Sixteen-residue questions on a nanobody against an AlpA family proteinThe target is an AlpA family phage regulatory protein from Bradyrhizobium, and the binder is a nanobody.

Target sequence, numbered from 1 along the chain: MLEMDDTRKGPRRMLRIEQVLELVPVGRTTLMRMIERKEFPSGHFISPNKRVWYEDEIELWQGSLPAESRRKKSAQRRAKAGQLR

Starting binder sequence, also numbered straight through from 1: QVQLVESGGGSAQPGGSLRLSCAVSGSDASIWIAGWFRQAPGKQRELVARIRAINGDTNYADSVKGRFTISRDNGWNTVYLQSNSLKPEDSAVYYCNVLAEDSSGNYLGGYWGQGTQVTVSS

Folding the sequences together gives this model.
């Protein structure tokens, strides 16, 4: 019981934006710009005015951040979406 | 309908290698961010390796750096985990997790594979 985490096998936990901002400490406006730039998952609307994220979506996104580098590891890789400049 | 198909697991001796594959199919889906997670009995699930489509940026857990390599095909439909110099501590169920997008760049959601067992004899 103590070694098993039920949150990994049961229903997927959903987070509201306030909870996401606690895990990803940026301003709300910054988060929205990251979504616009396709740098953060856009989430799911459970009603017209309620956007949520599954916790595992945030986990994958968050776990991919560089541990030591404040800069990107390769700036030229930004061109993968067919936009080279 | 996005589907993930994992393969490449199995048994290895210490020092051996395995190559895990995770293929995304259905509805013009492609990979935006992909990661390999693993969970051994009695332990919490951990992120092993991650790759981002937009810049190809990769990140690894300290326990696998230098031994494991995440990569992808040119179309971003398949990601791989080349697992070299395997240790008994690498024994776990490995899961592919993908944040997917369609051809127009719309986010489709996050998806998990069913898991594939990797067993390294001690």
């Amino acid at each position: 019981m103590l070694e098993m985490d039920d949150t990994r096998k049961g229903p997927r936990r959903m987070l509201r934006i306030e909870q996401v901002l606690e895990l990803v400490p940026v301003g709300r406006t910054t988060l929205m710009r990251m979504i616009e730039r396709k740098e953060f998952p856009s989430g799911h609307f459970i009603s017209p005015n309620k956007r949520v994220w599954y916790e595992d979506e945030i986990e994958l996104w968050q776990g991919s951040l560089p541990a030591e580098s404040r800069r990107k590891k390769s700036a030229q890789r930004r061109a993968k979406a067919g936009q080279l400049r | 309908q996005v589907q993930l198909v994992e393969s490449g697991g199995g048994s290895a001796q210490p020092g051996g290698s395995l190559r895990l594959s995770c293929a995304v199919s259905g509805s013009d889906a492609s990979i935006w961010i992909a990661g390999w997670f693993r969970q051994a009995p009695g332990k919490q699930r951990e992120l092993v390796a991650r790759i981002r489509a937009i810049n190809g940026d990769t990140n690894y857990a300290d326990s696998v750096k230098g031994r494991f390599t995440i990569s992808r095909d040119n179309g971003w439909n398949t990601v791989y985990l080349q697992s070299n110099s395997l240790k008994p501590e690498d024994s776990a169920v490995y899961y592919c997790n993908v944040l997917a997008e369609d051809s127009s760049g719309n986010y489709l959601g996050g998806y998990w594979g069913q898991g594939t067992q990797v067993t390294v004899s001690s």

Every structure and every binding outcome below is a computational inference; none has been measured.

Q: My supervisor asked me to check this, so I would be grateful for your help: is the G35->N/R52->N version, changed in CDR1 and CDR2, a better binder than the starting design?

A: No, it is predicted to be a poorer binder, so the starting design stays the best design so far. Asparagine gives position 35 a polar side chain where glycine has none, and removes the positive charge at 52. Neither the old nor the new residues have a reliably modelled place on the target, so the contacts don't explain the result.

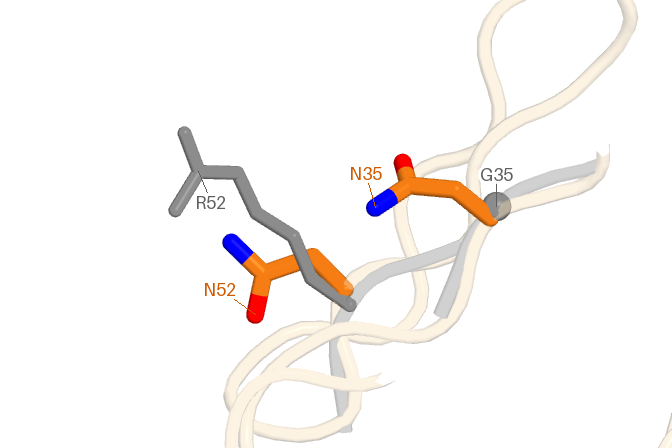
Binder mutations G35->N and R52->N, with the old side chains in gray and the new ones in orange; no target residue, which would be blue, is close enough to be drawn. Dashes in these pictures mark polar contacts in a single prediction; the text follows the consensus of the predictions, so the two can differ.

Q: I am working through a panel of designs and would appreciate your view: does G35->S/Y107->F, in CDR1 and CDR3, make the binder stick better to the target?

A: No, it is predicted to make binding worse, and neither mutation is kept. Serine adds a small polar group at 35, while phenylalanine keeps the aromatic ring of Y107 and loses its hydroxyl. With no dependable contacts before or after, the two effects can't be separated or explained.

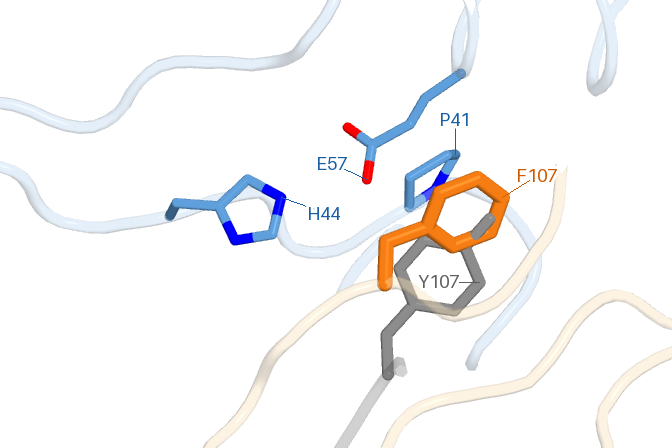
Binder mutation Y107->F beside target residues P41, H44 and E57, with the old binder laid onto the new pose.

Q: Would ordering A34->T/Y107->R/G110->E give me a better binder than I have now? The first mutation is in CDR1 and the other two are in CDR3.

A: No, a worse binder is expected, and the starting design remains the best so far. The variant puts a positive charge at 107 and a negative one at 110, but no contact is modelled firmly enough to say which of the three mutations matters.

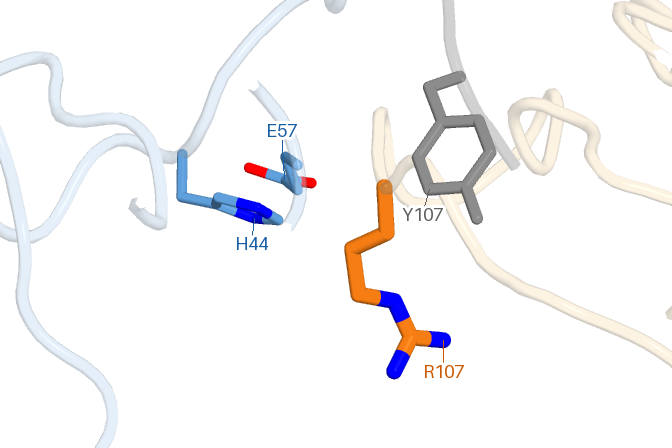
Binder mutation Y107->R beside target residues H44 and E57, with the old binder laid onto the new pose.

Q: What does R50->D/G110->E, in CDR2 and CDR3, do to the strength of the complex?

A: It is predicted to weaken it, so both mutations are dropped. R50->D turns a positive charge into a negative one, and G110->E adds a charged side chain where there was none. Again the contacts are too uncertain to supply a reason or to divide the blame.

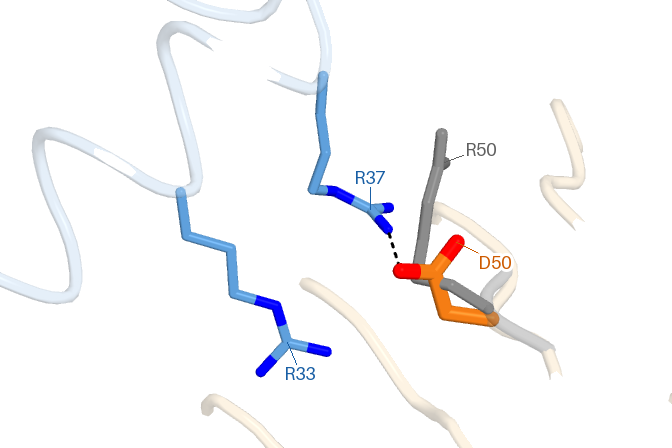
Binder mutation R50->D beside target residues R33 and R37, with the old binder laid onto the new pose.

Q: We are trying to decide which designs to keep, so may I ask whether the N55->D/E101->T/Y107->F variant, changed once in CDR2 and twice in CDR3, should bind the target worse than the best design so far?

A: No, it should bind far better by prediction, and D55, T101 and F107 are all carried forward. F107 now has a modelled place against the target's P41, S42 and E57, where an aromatic ring plausibly suits the proline. D55 and T101 show no lasting contact. The gain belongs to the three together: Y107->F also appeared in a variant that did worse, alongside G35->S.

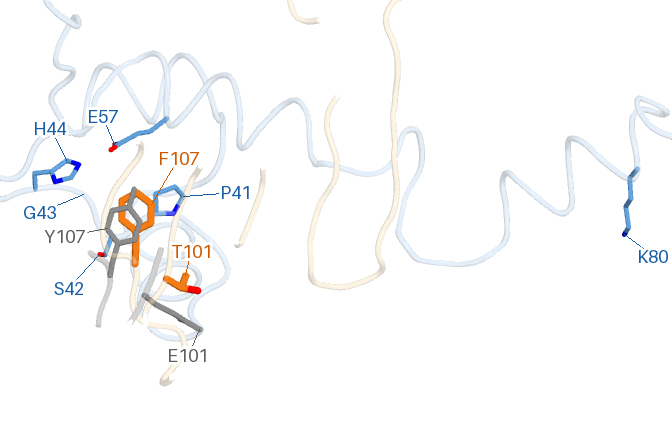
Binder mutations Y107->F and E101->T, with target residues including P41, S42, H44 and E57.

Q: My supervisor has another one to check: is the I33->L/D55->N version, changed in CDR1 and CDR2, a better binder than the best design so far?

A: No, it is predicted to be a far poorer binder, and I33 and D55 stay. I33 rests against the target's L60, W61 and S64, and that placement is no longer reliable in the variant. Leucine is just as greasy as isoleucine but shaped differently, so side-chain shape may matter here. D55 had no steady contact, yet its reversal could also contribute.

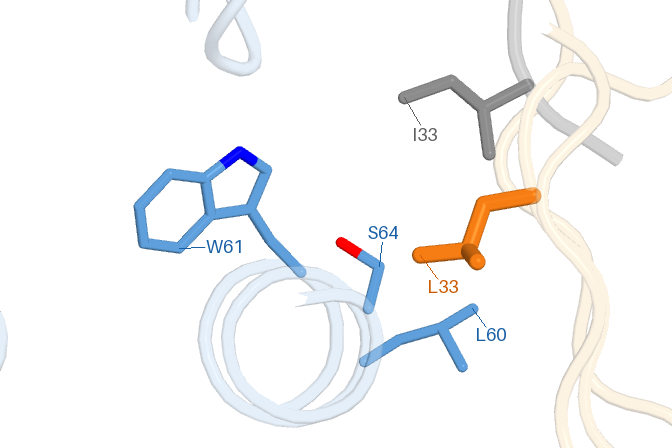
Binder mutation I33->L beside target residues L60, W61 and S64.

Q: Next in my panel is a single mutation in CDR3: does L99->R make the binder stick better to the target?

A: No, it is predicted to make binding much worse, and L99 is kept. In the best design so far L99 nestles against the target's E57, L60 and W61; the arginine has no dependable position. With only one mutation, the loss is its own. A likely reason is that a long, charged side chain is a poor replacement for a greasy one beside L60 and W61.

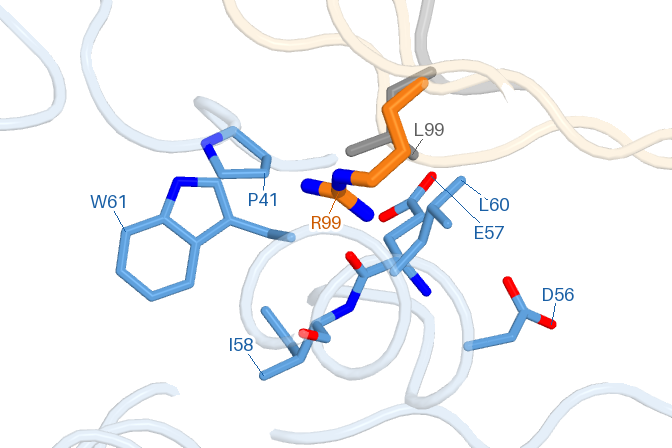
Binder mutation L99->R near target residues E57, L60 and W61, with the variant laid onto the earlier design's pose.

Q: Would ordering G56->D/D57->H, two neighbouring mutations in CDR2, give me a better binder than I have now?

A: Yes, a better binder is predicted, and D56 and H57 are carried forward. D57 had no steady contact, whereas H57 lies against the target's P66, perhaps because its flat ring suits a proline. D56 still touches nothing steadily. Nearby, R52 also reaches P66 and Y95 meets R8, while R50 loses its contact with S64. The two mutations were not tested apart.

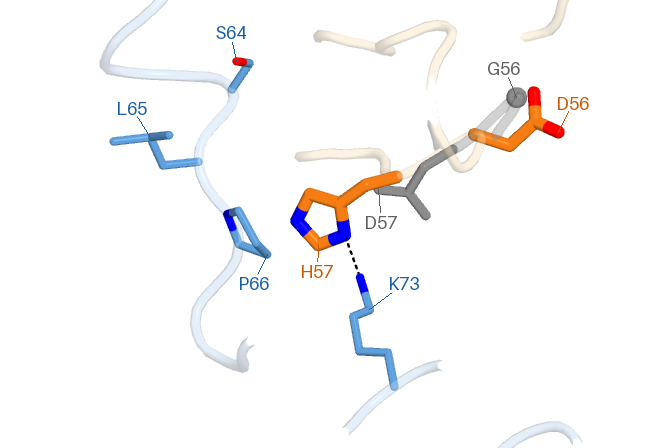
Binder mutations D57->H and G56->D, with target residues S64, L65, P66 and K73.

Q: What does I33->T/G105->Y, in CDR1 and CDR3, do to the strength of the complex?

A: It is predicted to weaken it greatly, so I33 and G105 remain. I33 again covers L60, W61 and S64 of the target, and G105 only grazes K38; neither replacement is placed with confidence. Threonine is smaller and more polar than isoleucine, which may leave L60 and W61 less well covered, but the bulky tyrosine could share the blame.

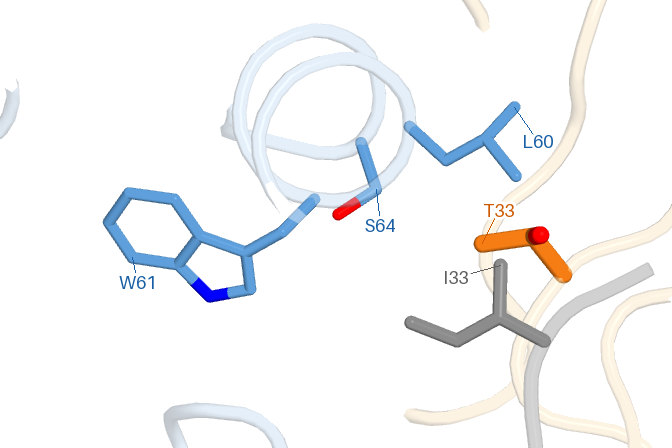
Binder mutation I33->T beside target residues L60, W61 and S64.

Q: We are still deciding which designs to keep: should the G110->R variant, changed only in CDR3, bind the target worse than the best design so far?

A: Yes, far worse by prediction, and G110 is kept. The backbone of G110 hydrogen-bonds to the target's R12 and E57. In the variant the binder sits differently and R110 has no lasting contact. Glycine has no side chain, so the likely trouble is the bulk that arginine adds at a tight spot.

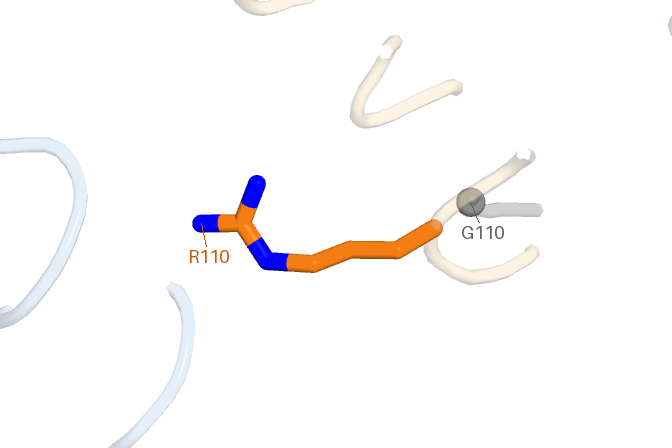
Binder mutation G110->R, with the old binder laid onto the new pose; no target residue is close enough to be drawn.

Q: Here is one more I was asked to check: is the G35->F/I54->T/G105->D version, with one mutation in each CDR, a better binder than the best design so far?

A: No, it is predicted to be a far poorer binder, and all three mutations are dropped. Before, I54 lies against the target's R70, while G35 and G105 make only slight contact with L60 and K38. None of the replacements has a trustworthy position. Opposite charges on D105 and K38 might have been expected to help, but the three together do not, and no single culprit can be named.

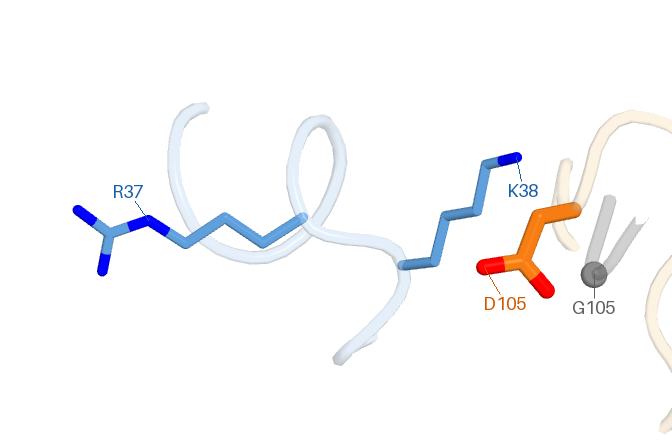
Binder mutation G105->D near target residues R37 and K38, with the variant laid onto the earlier design's pose.

Q: Also in the panel is G110->K, alone in CDR3: does it make the binder stick better to the target?

A: No, it is predicted to make binding much worse, so G110 stays. The glycine's backbone hydrogen bonds to R12 and E57 are no longer reliably modelled. Lysine, like arginine at this position, is long and positively charged, and the added size is again the simplest explanation.

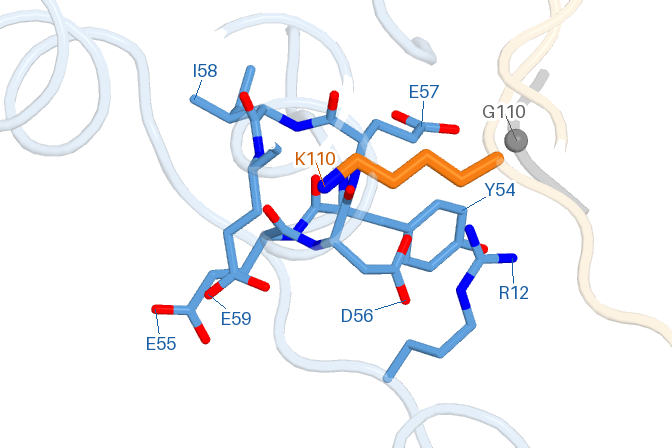
Binder mutation G110->K near target residues including R12, D56 and E57, with the variant laid onto the earlier design's pose.

Q: Would ordering I33->L/H57->Y/L108->T, one mutation in each CDR, give me a better binder than I have now?

A: No, a much worse binder is predicted, and I33, H57 and L108 are kept. The variant puts at risk I33's contacts with L60, W61 and S64, H57's with P66 and L108's slight one with H44. Tyrosine keeps a ring at 57, so losing aromaticity there is not the reason. Which mutation does the damage stays open.

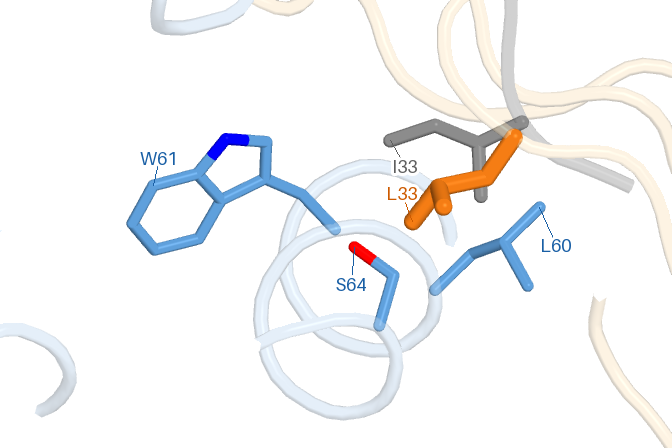
Binder mutation I33->L beside target residues L60, W61 and S64, with the variant laid onto the earlier design's pose.

Q: What does L99->H/N106->D/Y111->M, all in CDR3, do to the strength of the complex?

A: It is predicted to weaken it greatly, and none of the three is kept. L99 sits against E57, L60 and W61, N106 hydrogen-bonds to K38, and Y111 lightly meets R12; all these placements become unreliable. Histidine is more polar than leucine, which may suit L60 and W61 less well, but the other two mutations may matter as much.

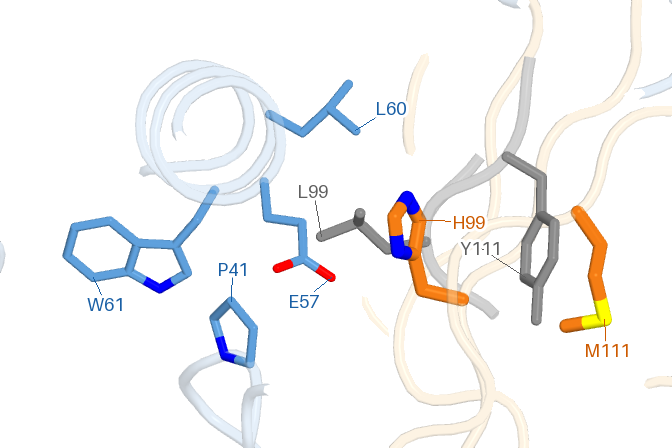
Binder mutations L99->H and Y111->M, with target residues P41, E57, L60 and W61.

Q: Another for the keep-or-drop list: should the L99->I/G105->S/F107->L variant, all in CDR3, bind the target worse than the best design so far?

A: Yes, far worse by prediction, so L99, G105 and F107 remain. L99 and F107 together cover P41, S42, E57, L60 and W61, and G105 just meets K38. Both larger residues are replaced by greasy ones, so greasiness alone seems not to be enough; shape, or the lost ring at 107, may count. The three are not separated.

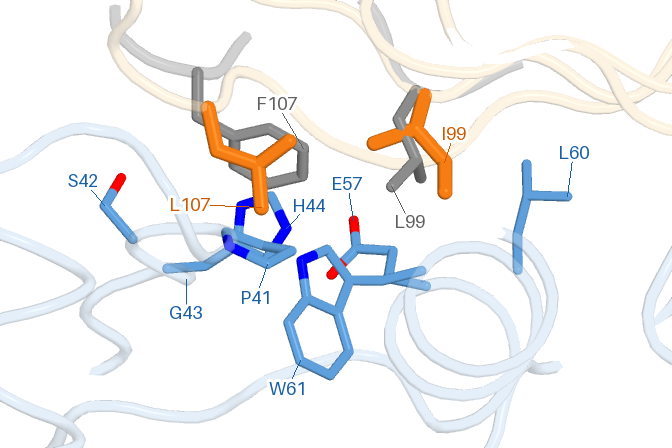
Binder mutations F107->L and L99->I near target residues including P41, E57, L60 and W61, with the variant laid onto the earlier design's pose.

Q: A last check for my supervisor: is the R50->T version, changed only in CDR2, a better binder than the best design so far?

A: Yes, it is predicted to be the better binder, and T50 is carried forward. R50 touches L60 and G63 and hydrogen-bonds to the backbone of G63. T50 keeps that bond and rests on G63 and S64. L47 now reaches G63, N59 bonds to its backbone, and F37 moves from L60 to E59, while N106 loses its bond to K38. The smaller, uncharged threonine may let its neighbours sit closer.

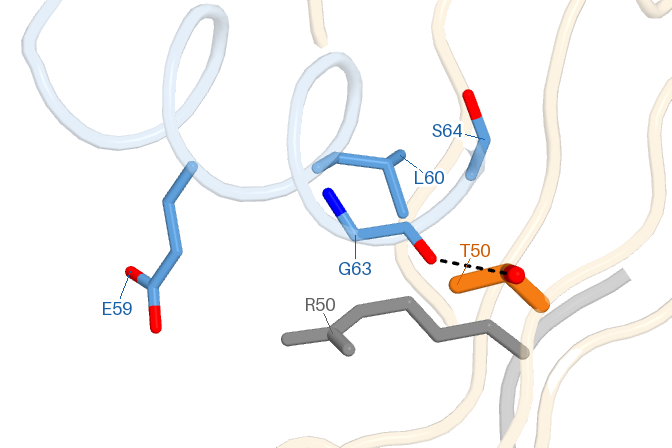
Binder mutation R50->T beside target residues E59, L60, G63 and S64.

The best design overall is this last one, which carries T50, D55, D56, H57, T101 and F107 and is predicted to bind far better than the starting binder: QVQLVESGGGSAQPGGSLRLSCAVSGSDASIWIAGWFRQAPGKQRELVATIRAIDDHTNYADSVKGRFTISRDNGWNTVYLQSNSLKPEDSAVYYCNVLATDSSGNFLGGYWGQGTQVTVSS

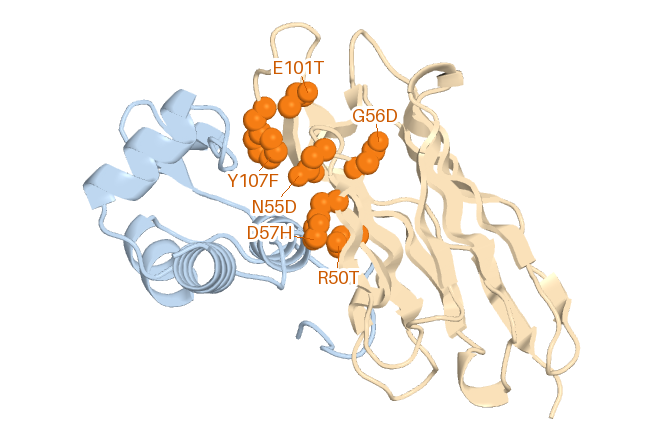
The whole final complex, with the target in pale blue, the binder in pale orange and the side chains that differ from the start as orange spheres.

What does this target want from a binder? The predictions favor greasy side chains of the right shape against L60 and W61: I33 and L99. Arginine at 99 fails alone; threonine or leucine at 33, and histidine or isoleucine at 99, fail only in company, so those lessons are less certain. W32, never varied, covers E39, F40, P41 and W61.

At 107, phenylalanine suits P41, S42 and E57, though it arrived with other mutations, and arginine and leucine there were also tested only in company. Position 110 should stay glycine, whose backbone bonds to R12 and E57: arginine and lysine each fail alone, and glutamate fails in both combinations tried.

Around G63 to P66, the predictions favor a small polar threonine at 50, N59 bonding to the backbone of G63, S64 and L65, and H57 beside P66, although H57 was tested only with D56. On the acidic side of the site, R45 forms a salt bridge with E59 and W112 hydrogen-bonds to D56; neither was varied, so both are best left alone. Avoid bulk at 110 and charge at 99, and be wary of replacing G35 or G105, since every combination that did so fared worse.